# Mutating a minibinder against a bacterial DUF669 protein

The target was a bacterial DUF669 domain-containing protein, possibly one domain of a longer chain.

Target sequence: MAILNFNATEISPATTLEAIPAGRYQVVITDSELKMTKNGSGSYLELTFEIISGEYAKRRLWSRLNIQNSNPTAVEIAQRELSAICHAVEVLQPQDSSELHNRPLTVVVRCVKNPESGELQNEIKGYAAPARSVAPASTSTPTGAGSAPWAR

Its site combined a helical stretch (P72 to E81), strand residues including R110, V112, E123 and K125, and loops around K38, N71 and P115.

The first baseline was a 66-residue minibinder: RRYYEFEIDGIRIRIYQWIDDNGDRMILILVRDGDEVDYYLYIYNDDDGPYYKLLDEEFFLKLLNQ

Computed backbone of the complex, before any changes:
């Protein structure tokens, strides 16, 4: 028996979360872990993505890249996916997976039904550069004082 | 390639499977829901459980034509 001084209204429950709607999401990679296959013959990079804006901020998505695998199709897919991620975050020659962390990018997410379980789940369909914010143009400049000789 | 095909509530599912040159079981799944088509690959190798990925159409067709 244990005394609980706990208020559940202050803590978000850990729960089985429903799939998020299909769409484009702004994310960062928050974690990457190199894992080996059970028999040690191959390895995969597991990437954790976290949504950084909007209604689904803080939701997480995962992808596993089989960068070393006896099956060459798995390796080819991993290379294609990693290249897309590198281009999306503009880190084209990473020496370490941590160089990809905390850089904004867009993921294209599908909501698909698992044919075995019937449950909806999310899958990442693609990667792109982060959404460009609609910022005021830098031409929202001071009103026409214009004669500043400042070069640059 | 031989396939199994069925339909549930207007969603067509087509499943191809074979053993590749490494002895791994390859399963390609095409899911068509109206104009939306998704392509999946499962590979059973090693003891780590099934590998799966969502594919683009070009790569899916490449695998079918090997």
């Amino acid at each position: 028996m244990a005394i609980l001084n706990f208020n559940a209204t202050e803590i978000s429950p850990a729960t089985t979360l429903e799939a998020i709607p299909a769409g484009r999401y702004q994310v960062v990679i928050t974690d990457s872990e190199l894992k080996m296959t059970k028999n040690g013959s191959g390895s995969y990079l597991e990437l954790t993505f976290e949504i950084i804006s909007g209604e689904y901020a803080k939701r997480r998505l995962w992808s596993r890249l089989n960068i070393q695998n006896s099956n060459p199709t798995a390796v080819e897919i991993a290379q294609r996916e990693l290249s897309a991620i590198c281009h999306a975050v503009e880190v084209l020659q990473p020496q370490d997976s941590s160089e990809l962390h905390n850089r904004p990018l867009t993921v294209v997410v599908r909501c698909v039904k698992n044919p075995e379980s019937g449950e909806l789940q999310n899958e990442i369909k693609g990667y792109a550069a982060p959404a460009r914010s609609v910022a005021p143009a830098s031409t929202s400049t001071p009103t026409g004082a214009g004669s500043a000789p400042w070069a640059r | 390639r031989r396939y199994y095909e069925f339909e549930i509530d207007g969603i067509r599912i087509r499943i191809y499977q074979w053993i590749d040159d490494n002895g791994d079981r390859m399963i390609l799944i095409l899911v068509r829901d109206g104009d939306e088509v998704d392509y999946y690959l499962y590979i059973y190798n090693d003891d780590d459980g099934p590998y799966y990925k969502l594919l683009d159409e070009e790569f899916f067709l490449k695998l079918l034509n090997q």

All structures and changes in binding came from computation, not from experiment. Mutations are numbered on the binder.

## Design 1

Changing D to M at loop position 46 was predicted to be harmless. The aspartate had only grazed target N39 and N69, whereas methionine rested against target A74, and binder D47 met target N39. These contacts brought no clear benefit, and the baseline stood.

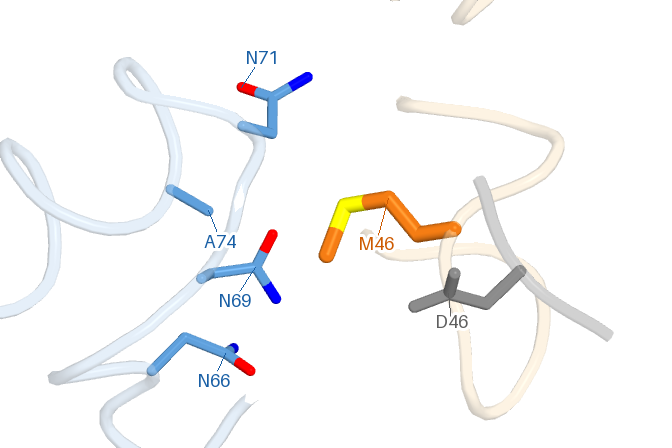
D to M at position 46 near target N66, N69, N71 and A74, with the old side chain overlaid in gray, the new one orange and target residues blue. Dashes in these pictures mark polar contacts in a single prediction; the discussion ignores those that don't recur across predictions.

## Design 2

The mutation D to Y at position 38, in strand 4, was expected to reduce affinity. Tyrosine lay against target R110 but could not keep the aspartate's salt bridge to it. A new hydrogen bond from binder Y40 to R110 apparently did not compensate in this setting.

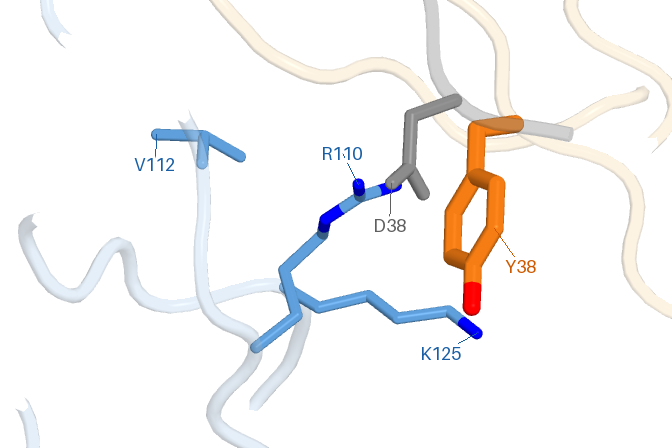
D to Y at position 38, with target R110, V112 and K125.

## Design 3

Swapping M to F at position 26, in strand 3, left predicted affinity about level. The ring kept methionine's contact with target T73 and reached N71, while binder L54 met target E123. However, binder N22 lost its hydrogen bond to the target's S70 backbone, so gains and losses may have cancelled. The baseline was unchanged.

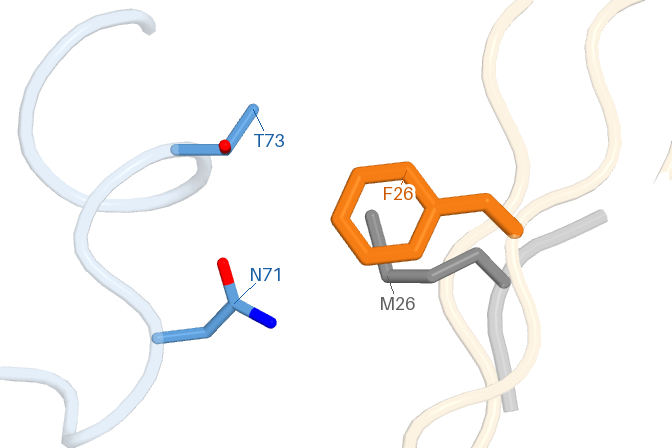
M to F at position 26, with target N71 and T73.

## Design 4

In helix 1, F to E at position 59 was predicted to destabilize the complex. Phenylalanine had covered target T73, E76, I77 and R80. Glutamate reached only R80, and although it formed a salt bridge there, broad nonpolar coverage of the helix seemed to be worth more.

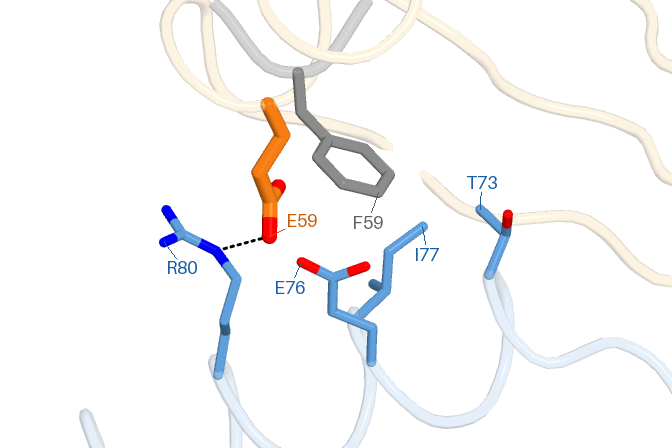
F to E at position 59, with target T73, E76, I77 and R80.

## Design 5

Mutating N to P at loop position 22 was predicted to be harmful. Asparagine had hydrogen-bonded to the target's S70 backbone. Proline cannot donate such a bond and restricts loop shape, and either might have mattered, but the variant could not be placed reliably.

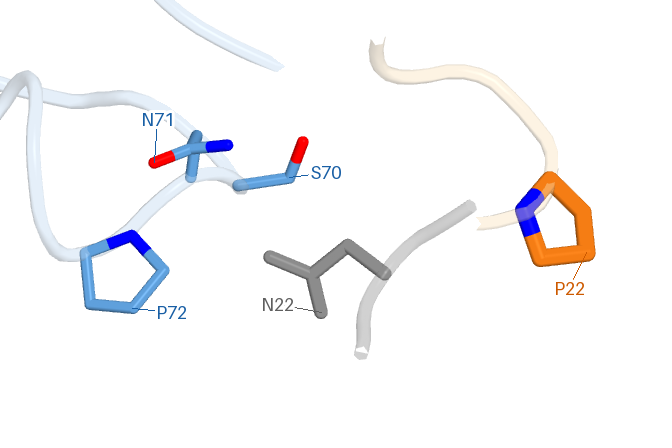
N to P at position 22, overlaid on the earlier pose, with target S70, N71 and P72.

## Design 6

The change N to D at loop position 45 was expected to reduce affinity sharply. Asparagine had only brushed target N69 and N71, and the variant's binding mode was uncertain. Such light contacts did not explain the drop, though added charge in an already acidic binder loop may have contributed.

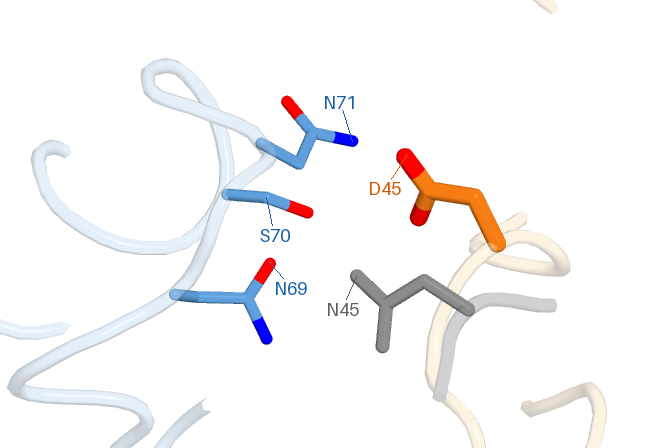
N to D at position 45, with target N69, S70 and N71.

## Design 7

Reversing a charge in strand 5, K to E at position 53, was predicted to destabilize the complex. Lysine had made a salt bridge with target E81 and hydrogen bonds to S63 and the R64 backbone. Glutamate kept only the contact with target I77 and bonded to N66 instead. The binder shifted, and its Y40 left target V112. Repulsion from E81 was a plausible cause.

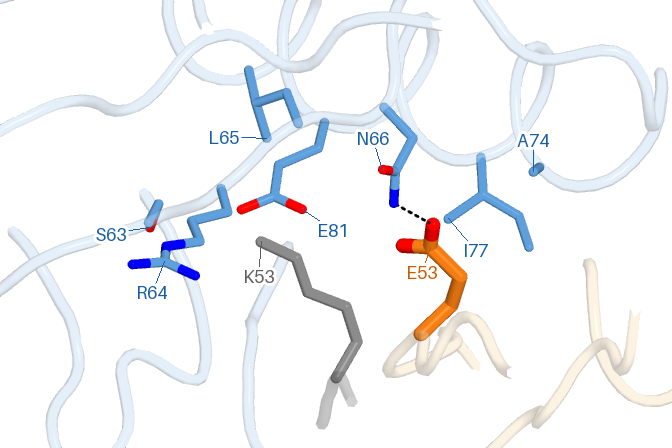
K to E at position 53, with target S63, R64, N66, I77 and E81.

## Design 8

At position 38, D to Q was expected to reduce affinity. Glutamine is polar but lacks the charge that had paired aspartate with target R110. That suggested the charge mattered in this baseline, although the new pose was too uncertain to confirm it.

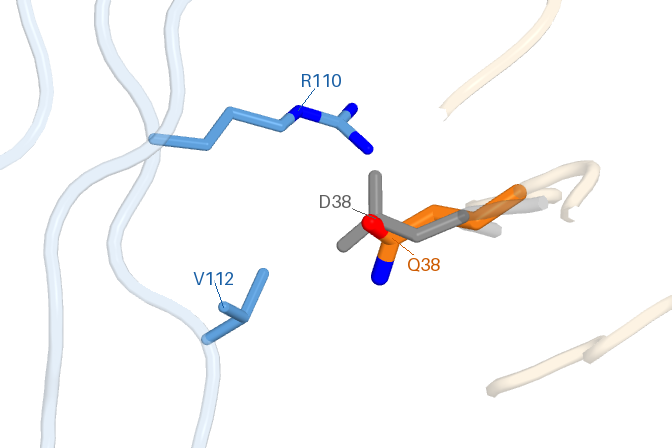
D to Q at position 38, with target R110 and V112.

## Design 9

In strand 4, L to N at position 41 was predicted to be very harmful. Leucine had made only glancing contact with target T73 and I77, and no trustworthy pose emerged for asparagine. The leucine may support the binder's own fold or the nonpolar edge of the interface, roles poorly suited to an amide.

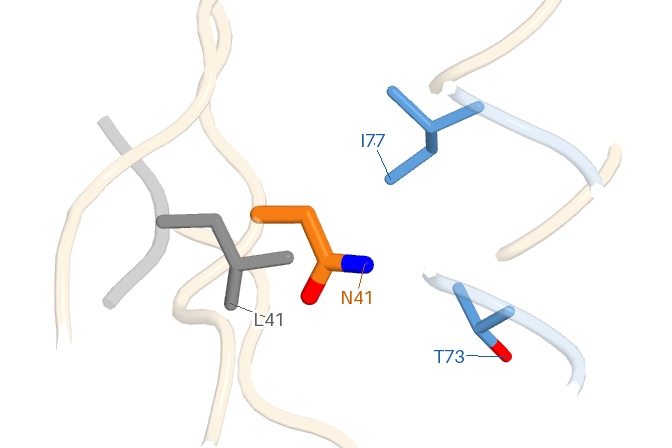
L to N at position 41, with target T73 and I77.

## Design 10

Changing P to I at loop position 50 was expected to enhance affinity. Neither residue touched the target consistently, but binder D48 gained a hydrogen bond to target T37. The benefit was possibly indirect, with the loop settling differently once freed of proline. This design became the baseline.

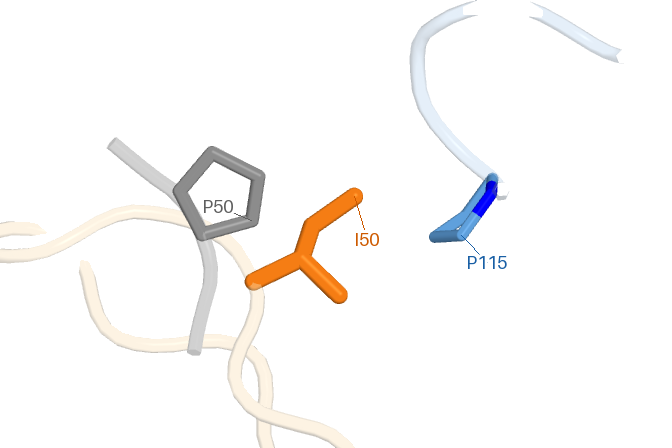
P to I at position 50, with target P115.

## Design 11

On the new baseline, D to Y at position 38 was predicted to be harmless. Salt bridges to target R110 and K125 gave way to packing against R110, and binder Y40 left target V112. Meanwhile, binder N22 met target P72, and binder D47 and D48 formed hydrogen bonds with target S41 and G42, respectively. These gains may have offset a loss that was costly in design 2. The baseline kept D38.

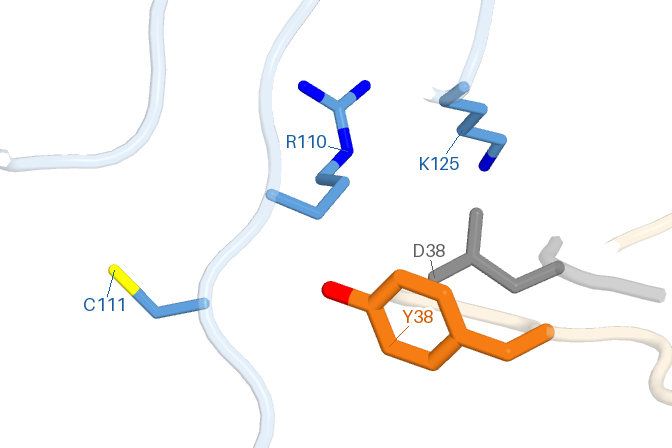
D to Y at position 38, with target R110, C111 and K125.

## Design 12

Shortening L to A at position 54, in strand 5, was predicted to destabilize the complex. Leucine had lain against target R110 and K125, whose long side chains offer nonpolar surface, while alanine merely skimmed E123. Binder E36 also lost its salt bridge to R110, and the binder's V37 backbone its hydrogen bond to K125, suggesting that leucine supported neighbouring polar contacts.

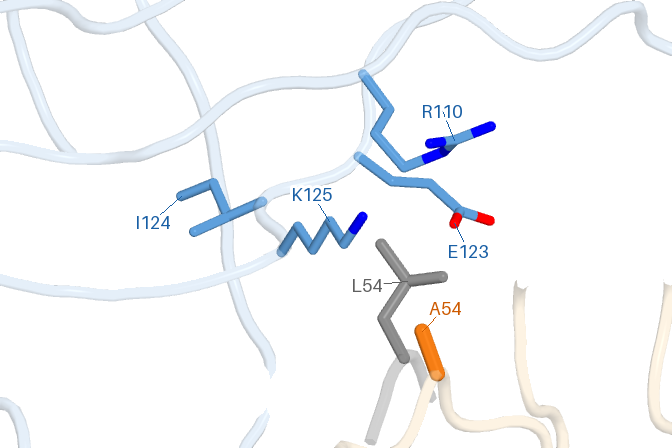
L to A at position 54, with target R110, E123, I124 and K125.

## Design 13

The mutation E to R at position 58, in helix 1, was expected to reduce affinity greatly. Glutamate had formed a salt bridge with target R80. Arginine would bring like charges together, a likely reason for the loss, though the variant's placement remained unresolved.

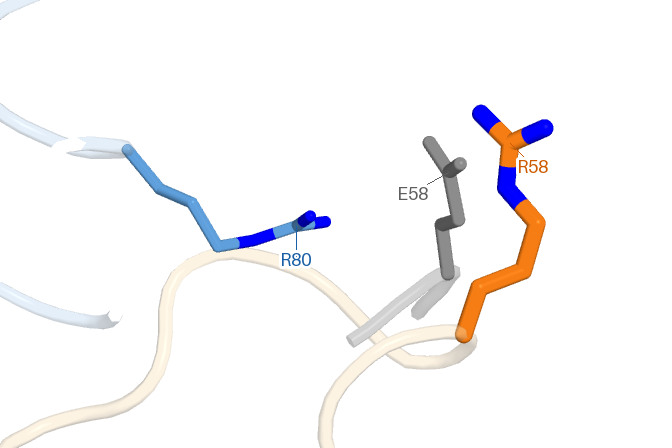
E to R at position 58, with target R80.

## Design 14

In strand 5, Y to M at position 52 was predicted to be helpful. Tyrosine had hydrogen-bonded to target Q121 and E123. Methionine gave up those bonds, stayed against E123 and reached target V112. A flexible nonpolar chain may fit beside that valine better than a rigid ring. The mutation joined I50 in the baseline.

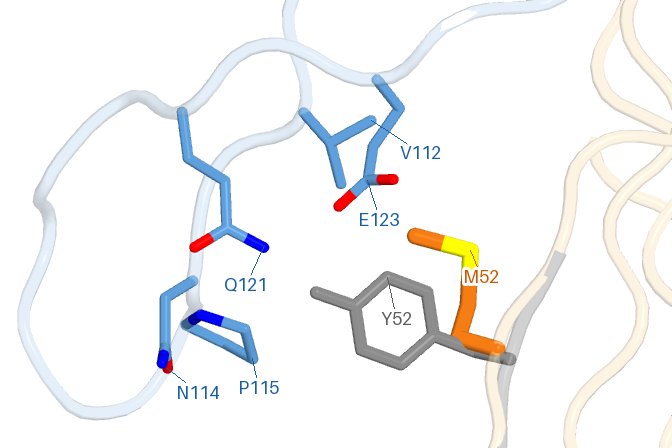
Y to M at position 52, with target V112, P115, Q121 and E123.

## Design 15

Replacing F with V at position 59 was expected to reduce affinity. Valine retained target I77 and R80 but fell short of T73 and E76. Binder I43 also lost target T73, and binder D48 its hydrogen bond to target N69. As with glutamate, reduced coverage of the helix was the likely cost.

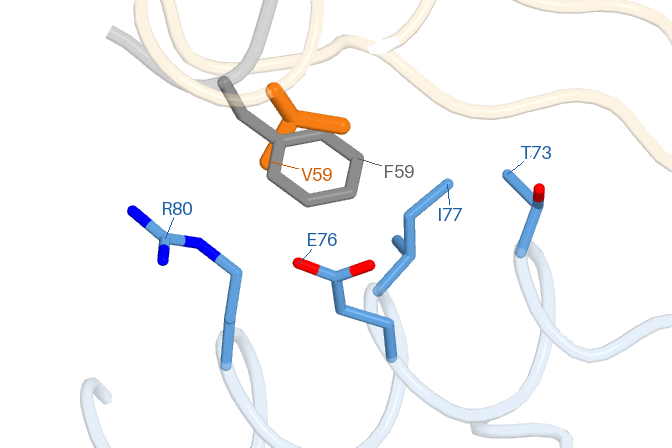
F to V at position 59, with target T73, E76, I77 and R80.

## Design 16

With I50 and M52 present, D to M at position 46 was predicted to stabilize the complex. Aspartate had no persistent target contact, and methionine only lightly touched target N66, N69 and A74. Elsewhere, binder Y42 met target P115 and binder D47 hydrogen-bonded to target T37, while binder I43 and D48 lost contacts around target N69 to T73. Given the neutral prediction in design 1, the gain probably depended on how the mutated surroundings let the loop settle. This became the baseline.

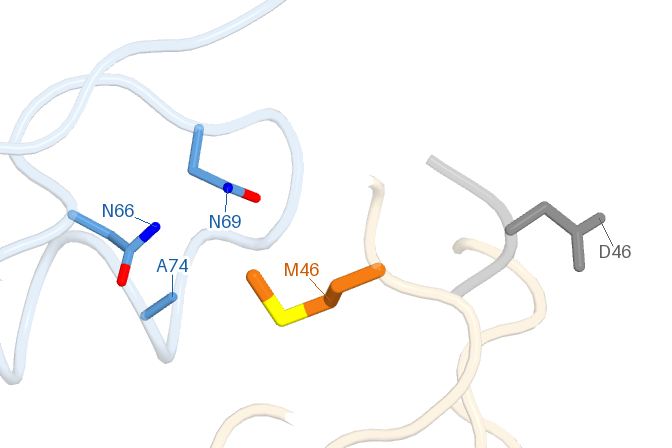
D to M at position 46, old binder overlaid, with target N66, N69 and A74.

## Design 17

The change L to I at position 54 was predicted to be harmful. Leucine had contacted target R110, E123 and K125, whereas isoleucine met I77 in a shifted pose. Binder Y40 and Y42 left target V112 and P115, despite new polar contacts with E123 and K125. Together with the alanine result, this suggested that leucine's reach and shape both mattered.

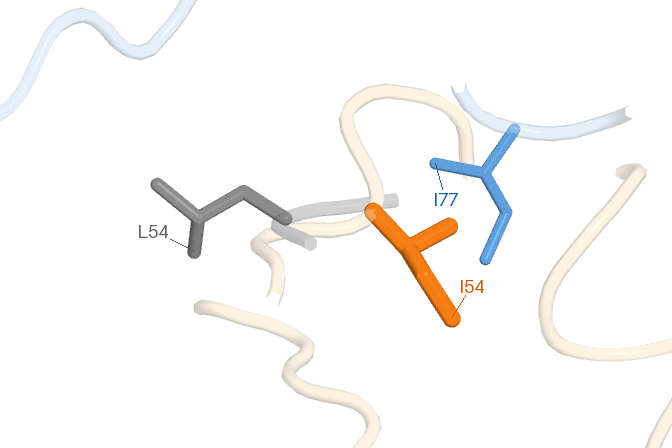
L to I at position 54, old binder overlaid, with target I77.

## The resulting binder

Design 16 was the best overall, carrying P to I at position 50, Y to M at position 52 and D to M at position 46. It was expected to enhance affinity greatly over the start, and its interface was modelled with confidence.

Final sequence: RRYYEFEIDGIRIRIYQWIDDNGDRMILILVRDGDEVDYYLYIYNMDDGIYMKLLDEEFFLKLLNQ

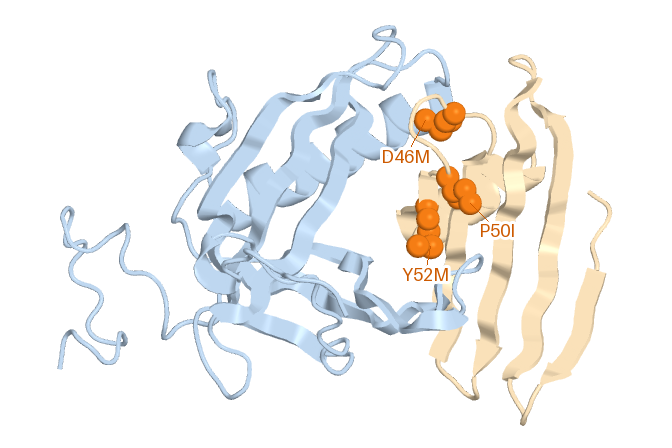
The final complex, with the target pale blue, the binder pale orange and mutated side chains as orange spheres.

## What this target wants from a binder

The predictions favored broad nonpolar coverage: binder F59 across the target helix, L54 against target R110, E123 and K125, and M52 beside target V112. They also favored complementary charges, with binder K53 facing target E81 and E58 near target R80. An acid at binder position 38 suited target R110 and K125, although tyrosine was tolerated in one setting.

In the binder's loop, I50 and then M46 were predicted to help, probably indirectly, with D47 and D48 ending up against target T37 to N39. At the site's edge, binder D20, N22 and D24 supplied hydrogen bonds to target S70 and N71.

The predictions argued against reversing the charge at binder positions 53 or 58, shrinking F59, shortening or reshaping L54, and placing proline at position 22. They also favored keeping L41 and N45, where mutation was costly despite minimal target contact.